The target was the bacterial ribonuclease VapC: MKNNSLIYLLDTNVCIMYLKGKSLSINHHLDNLEPEKIAVCSVVKAELFYGSMRSNNLQKAIAVQKIFIEQFVSLPFDDECAENYGKIRADLANSGTPISSNDIQIASIALVNNLILVTHNVREFKRVKGLQIEDWEIV

The starting binder was a 113-residue nanobody: EVQLVESGGGVVQPGGSLRLSCVASRITIEESNFAWYRQTPGNQRDWLATIEFDDETSYADSVKGRFTVSRDNAKNTVYLQMNSLRPEDTALYYCRDKILRYWGQGTLVTVSS

Modelled complex:
């Protein structure tokens, strides 16, 4: 990958929890990391923008969301991710332990880019072989 | 560049009230989320309250019903109204822009009999 400084990929809920300010542990982790070490992928952005579009004040919600996510590295769900997605989904189907399509896409981006996925949904993501996970909600 | 300046701290008796102000410069507060935190010696900062760009508010259980966060866009100021103050509310109080990740310098509140 061209950006060797990247370490972490944030899931959607981590972004939401940070923006609300409720989790001191998430705050502490993000405040002590340089933004170039953190990625927010296109799938997470899609989920965040969906939330913004449901706001009573969607113009402000979209503007605020863009300012936040533009501070971090953006990663696409590209063709290499798509191939990895197929492998992950097949493995999970064969094990009888499916996870959502959006979560598989996020996991594939993390694996392709050799990133640690930051999520509280450890139970589901641990089903993905080789995926490194950190839960920043745990003290 | 961006500055958040808290004021309104001071000494107050238990049961009293204070209103803290956080004046922002070089940003427009209506486009951001702001949170109040406090810190006692030897401890991490504790989250107290958040007001979002759309005026949605949330509070820590420890202050719910006693503290109210609000803002005045015309004055570019975020407020924390603190009622029914207790000695355990003694702390250094900070405001923070959650979108741009800026901290204020803090204002001291002392609640003593």

The site spanned two largely helical stretches of VapC. On one, the nanobody's T50 and E52 met target K20, while its K98 and R96 reached target Y18, N27 and D31. On the other, its F53 and I99 lay along a mostly hydrophobic surface running from target K60 through V64 to I67 and F68. Numbering is sequential along each chain and follows no antibody scheme.

All structures and binding outcomes here were computed, and none was measured. Every mutation was in the nanobody, and each mutant was built on and compared with the reference, the best design up to that point.

## Mutant 1: N33M, E52D, F53W

In CDR1, N33 hydrogen-bonded to the backbone of target L19. In CDR2, E52 formed a salt bridge with target K20, and F53 rested on target K60, A61 and V64. Placed in the reference, these mutations shifted predicted binding unfavorably. No reliable bound structure emerged, though methionine cannot replace the amide's hydrogen bond and aspartate may have fallen short of the lysine.

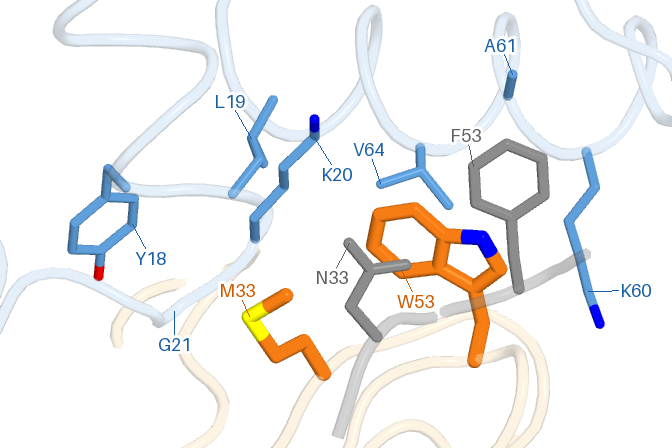
F53W and N33M, with old side chains gray and new ones orange, near target L19, K20, K60 and V64 in blue. Throughout, dashed lines are the polar contacts of just the one model drawn; the text goes by what most predictions agree on, which may be fewer bonds.

## Mutant 2: N33W, T50E, F53Y

T50 lay against target K20, next to the bond from N33 to target L19, while F53 covered target A61 and V64. Predicted affinity was lower than the reference's. The complex could not be modelled with confidence, so crowding by the tryptophan is only a guess.

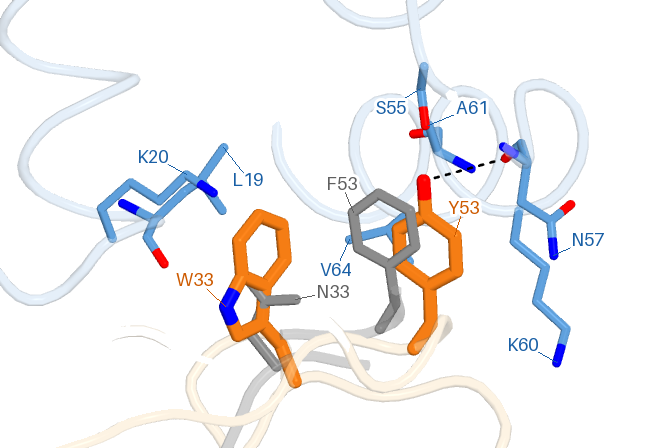
F53Y and N33W with target L19, K20, K60, A61 and V64.

## Mutant 3: T50L, F53L, I99V

T50 touched target K20, and F53 the helix around target A61. In CDR3, I99 sat against target V64, I67 and F68, its backbone bonded to target Q71. The modelled interaction suffered. Without a dependable pose, I could not assign the loss to any one mutation.

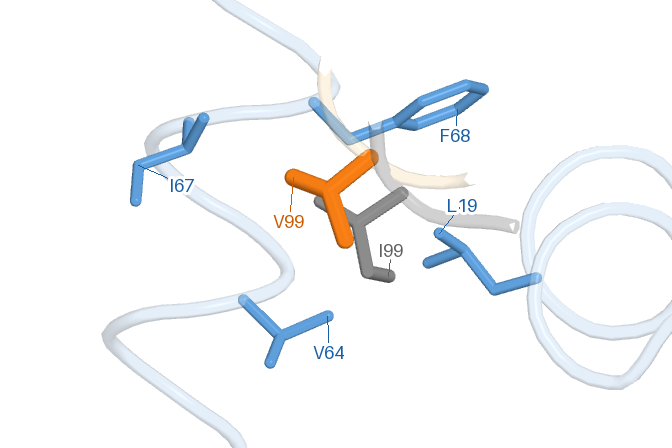
I99V with target L19, V64, I67 and F68.

## Mutant 4: N33D, F53Y

These mutations altered the amide bonded to target L19 and the ring lying on target K60, A61 and V64. The predicted hold on VapC was looser. The new contacts were uncertain, but a charged aspartate cannot donate a hydrogen bond, and a tyrosine hydroxyl is costly to bury without a partner.

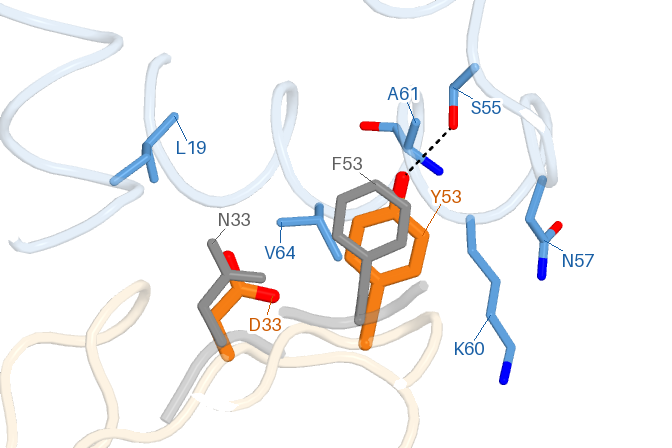
F53Y and N33D with target L19, K60, A61 and V64.

## Mutant 5: N33W, T50A, S58D

N33 and T50 met target L19 and K20 respectively, whereas S58 in CDR2 only grazed target K22. So edited, the nanobody was expected to bind less strongly. Its placement was unresolved, but replacing the small polar groups at 33 and 50 may have spoiled their fit.

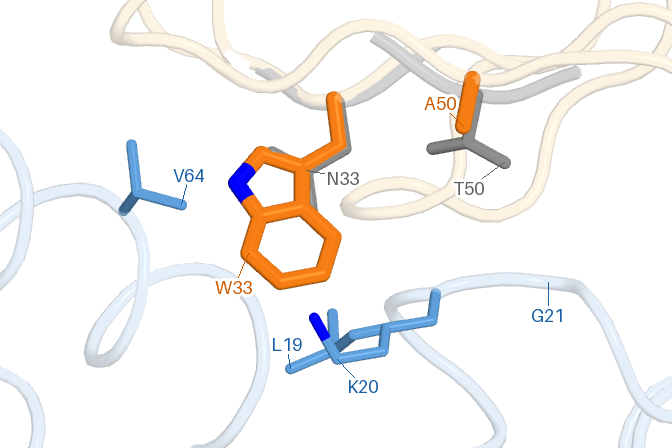
N33W and T50A with target L19, K20, G21 and V64.

## Mutant 6: T50K, S58N

T50 leaned on target K20, and S58 skimmed target K22. Introducing this pair moved computed binding in the wrong direction. No trustworthy pose resulted, although putting a lysine beside the target's lysines could have caused repulsion.

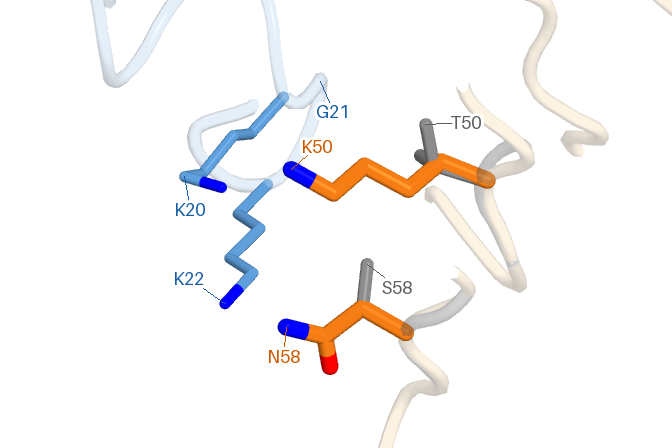
T50K and S58N, laid onto the earlier design's pose, with target K20, G21 and K22.

## Mutant 7: N33I, F53M, I99E

N33 bonded to target L19, while F53 and I99 shared the hydrophobic surface around target V64. The mutant's predicted affinity was lower. The geometry remained unclear; I suspected the cost of putting a carboxylate against target I67 and F68, but that mutation was not tested alone.

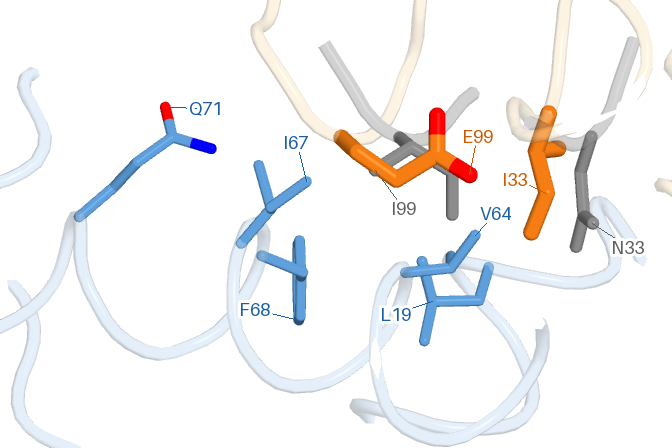
I99E and N33I with target L19, V64, I67, F68 and Q71.

## Mutant 8: K98Y, R101L

In CDR3, K98 lay on target Y18 and hydrogen-bonded to target N27, while R101 bonded to the backbone of target L30. The computed interaction was weakened, and the starting design remained the reference. Losing two long hydrogen-bond donors might have mattered, but there was no firm model in which to check.

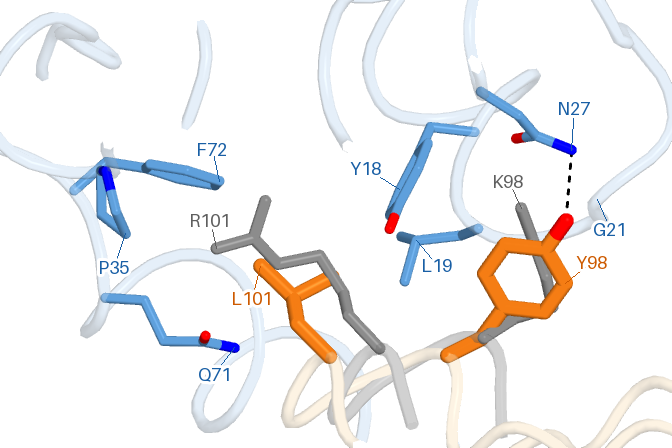
K98Y and R101L with target Y18, N27, P35, Q71 and F72.

## Mutant 9: E31L, I99V

E31 in CDR1 only brushed target K60 and V64, and I99 contacted target V64, I67, F68 and Q71. The predicted hold became far tighter, and this mutant became the reference.

L31 now nestled against target K60, A63, V64 and I67. V99 kept the isoleucine's contacts and added target L19. Leucine probably suited this nonpolar helix face better than glutamate, which is costly to strip of water. Still, neither mutation was isolated, and I99V had also appeared in the poorer mutant 3.

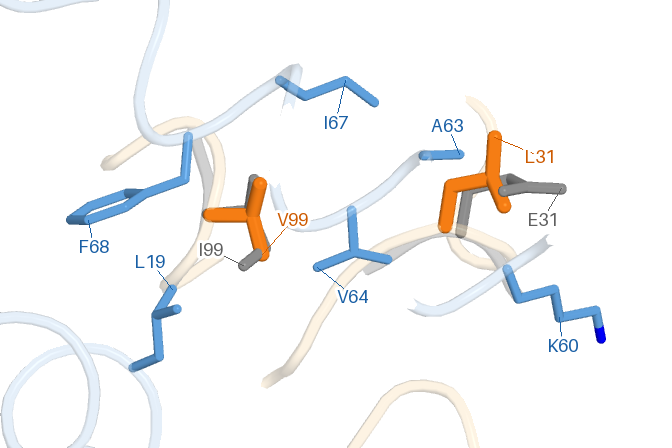
I99V and E31L with target L19, K60, A63, V64, I67 and F68.

## Mutant 10: R96W, L100M, R101V

R96 bonded to target Y18 and formed a salt bridge with target D31. L100 touched target I67, and R101 stretched across target Y18, L30 and F72. With these CDR3 mutations, the nanobody was predicted to bind far less strongly.

W96 merely rested on target D31, M100 stayed on target I67, and V101 retained only target Y18. Framework Y37 also left target L24, and K98 lost its bond to the backbone of target Y18. Valine was plausibly too short to span the arginine's site, though the bulky tryptophan may have contributed.

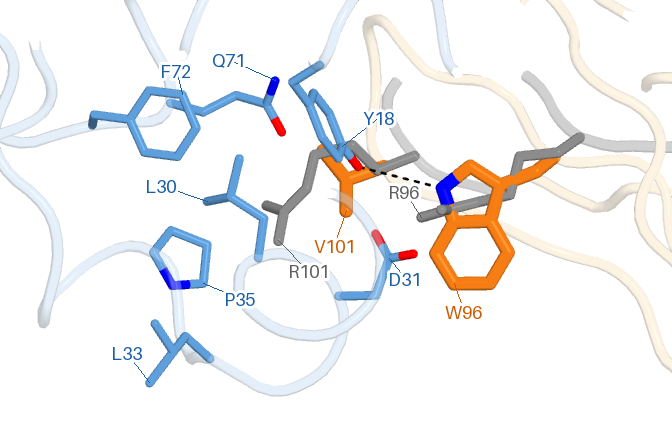
R101V and R96W with target Y18, L30, D31 and F72.

## Mutant 11: E30D, L31I, S32N

In CDR1, E30 lay along target K60 and paired with its charge, L31 covered the helix from target K60 to I67, and S32 grazed target V64. Predicted affinity fell far below the reference's.

D30 kept the salt bridge and N32 remained marginal, but I31 reached only target K60. Binder Y37 and K98 also lost contacts around target G21. Isoleucine branches closer to the backbone than leucine and may have been unable to spread over the helix, so conservative-looking mutations can still change the fit.

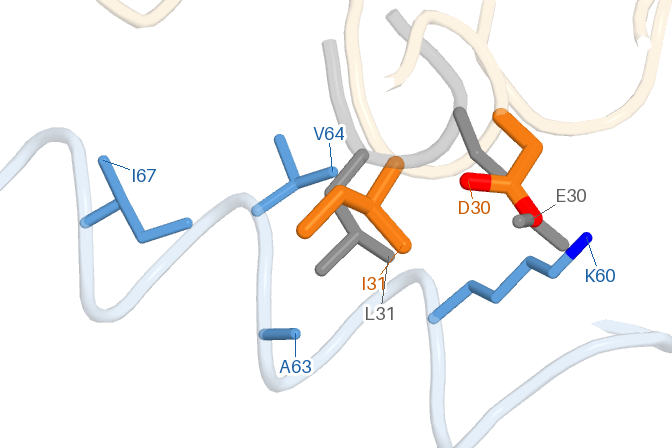
L31I and E30D with target K60, A63, V64 and I67.

## Mutant 12: E52D, K98M, R101L

E52 paired with target K20, K98 contacted target Y18, G21 and N27, and R101 met target Y18, L30 and F72. The modelled interaction was essentially unaffected, so the reference stood.

D52 lost the salt bridge, M98 stayed on target Y18, and L101 settled against target P35, Q71 and F72. In the framework, Y37 traded its earlier partners for target D31, and the R45 backbone bonded to target H28. These gains may have offset the losses.

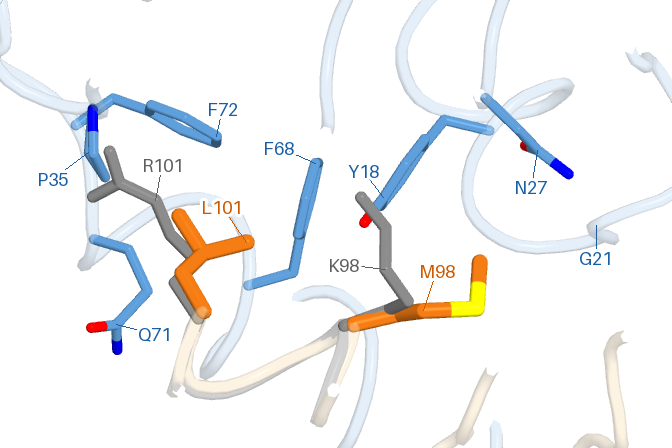
R101L and K98M, with the old binder laid onto the new pose, near target Y18, P35, Q71 and F72.

## Mutant 13: E56T, R96L

E56 in CDR2 had no lasting contact with VapC, whereas R96 bonded to target Y18 and D31. Placed in the reference, the pair shifted predicted binding favorably, and both mutations were carried forward.

T56 was equally detached, L96 scarcely reached target D31, and K98 lost its bond to the backbone of target Y18. The contacts did not explain the gain, but they suggested that the salt bridge was dispensable.

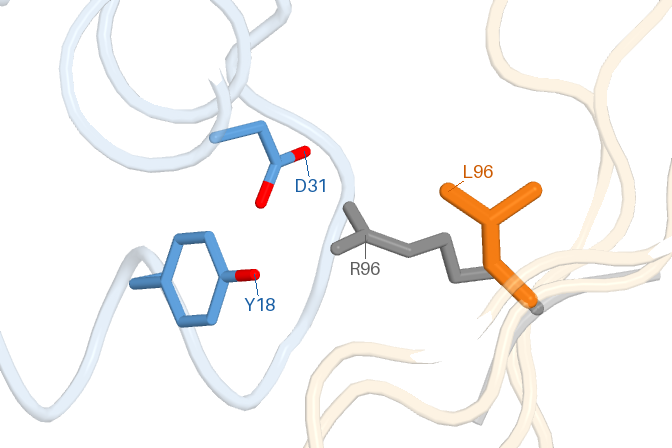
R96L with target Y18 and D31.

## Mutant 14: E30D, K98L

E30 paired with target K60, while K98 lay on target Y18 and G21 and bonded to target N27. The predicted hold was neither tighter nor looser, and the mutations were not kept.

D30 hardly touched target K60. L98 preserved the lysine's packing and bonded to target Y18 through its backbone. Framework Q44 and W103 gained target L24 and D31 respectively, but E52 lost its salt bridge and V99 some packing. The exchange seemed roughly even, with no evident need for a charge at 98.

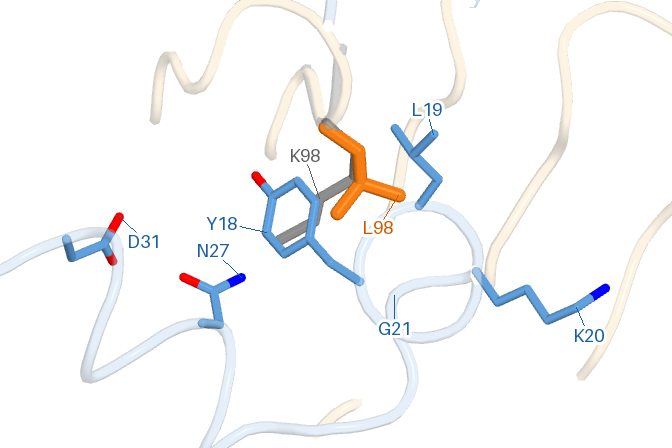
K98L with target Y18, G21, N27 and D31.

## Mutant 15: F53Y, K98W, R101F

F53 sat on target K60, A61 and V64, while K98 and R101 both touched target Y18 and bonded to target N27 and L30 respectively. So edited, the nanobody was expected to bind much less strongly. No convincing pose was obtained. Two rigid rings may have crowded target Y18, although F53Y had also featured in two earlier losses.

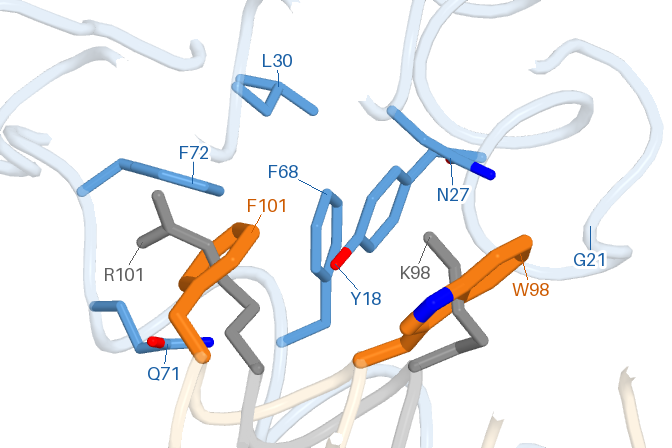
R101F and K98W with target Y18, G21, N27, L30 and F72.

## Mutant 16: T57K, L96R, K98M

T57 in CDR2 made no persistent contact, L96 skimmed target D31, and K98 met target Y18, G21 and N27. Predicted affinity was higher, and the mutant became the reference.

The restored R96 regained target Y18 and D31 and also lay against target N27. M98 covered target Y18 and G21, its backbone bonding to the tyrosine, and W103 bonded to target D31. K57 stayed clear of VapC. Meanwhile V99 lost target L19 and V64, and R101 lost its bond to target L30. A neutral residue at 98 may have made a nearby arginine easier to accommodate, but the contributions could not be separated.

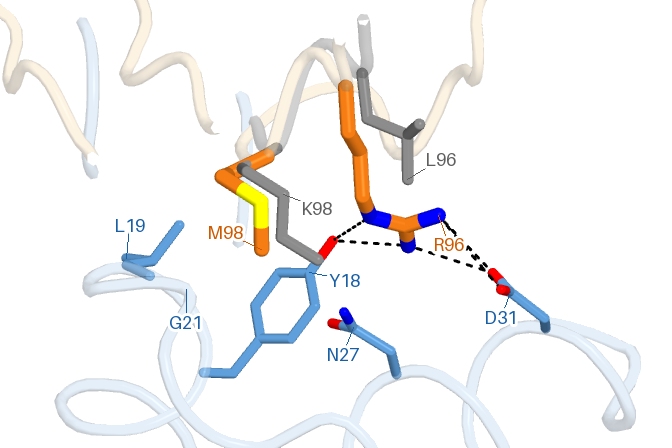
K98M and L96R with target Y18, G21, N27 and D31.

## Mutant 17: T28D, E30S, L100R

T28 in CDR1 had no stable partner, E30 paired with target K60, and L100 rested on target I67. The computed interaction was about unchanged, and the reference stood.

D28 remained out of contact, S30 only brushed target K60, and R100 still lay on target I67, presumably through its aliphatic stem. Neither the salt bridge at 30 nor leucine at 100 appeared essential.

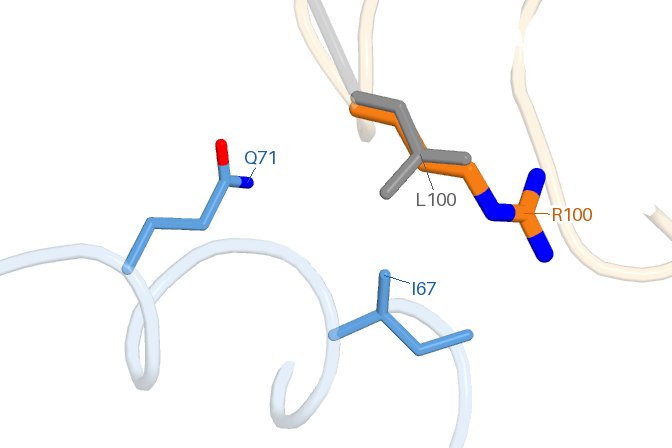
L100R with target I67 and Q71.

## The best design and what VapC favored

Mutant 16 was the best overall and was predicted to bind far better than the start. It carried E31L, E56T, T57K, K98M and I99V, with arginine restored at 96.

Its sequence was: EVQLVESGGGVVQPGGSLRLSCVASRITIELSNFAWYRQTPGNQRDWLATIEFDDTKSYADSVKGRFTVSRDNAKNTVYLQMNSLRPEDTALYYCRDMVLRYWGQGTLVTVSS

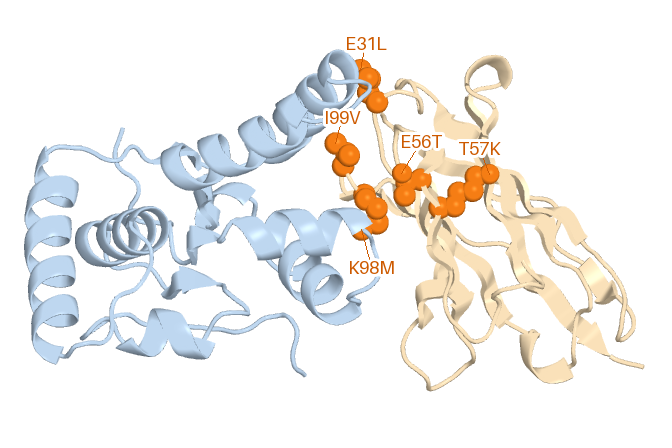
The final complex, with VapC pale blue, the nanobody pale orange and the side chains that differ from the start as orange spheres.

The predictions favored well-shaped hydrophobic cover for the target helix from K60 to F68, supplied by binder L31, F53 and V99. The largest gain came with L31 and V99 together. On the other stretch, they favored a flexible, neutral M98 against target Y18 and G21, alongside R96 reaching target D31, although leucine at 96 also served. Binder R101 spanned target Y18, Q71 and F72, polar N33, T50 and E52 held target L19 and K20, and framework Y37, W47 and W103 completed the interface. Binder positions 30 and 100 looked more tolerant.

Every mutant that replaced N33, T50 or F53 was predicted to bind worse, as were those with isoleucine at 31, tryptophan at 96, an aromatic ring at 98, glutamate at 99, or valine or phenylalanine at 101. All of these came with other mutations, so the predictions argue for avoiding them without establishing the cost of any one.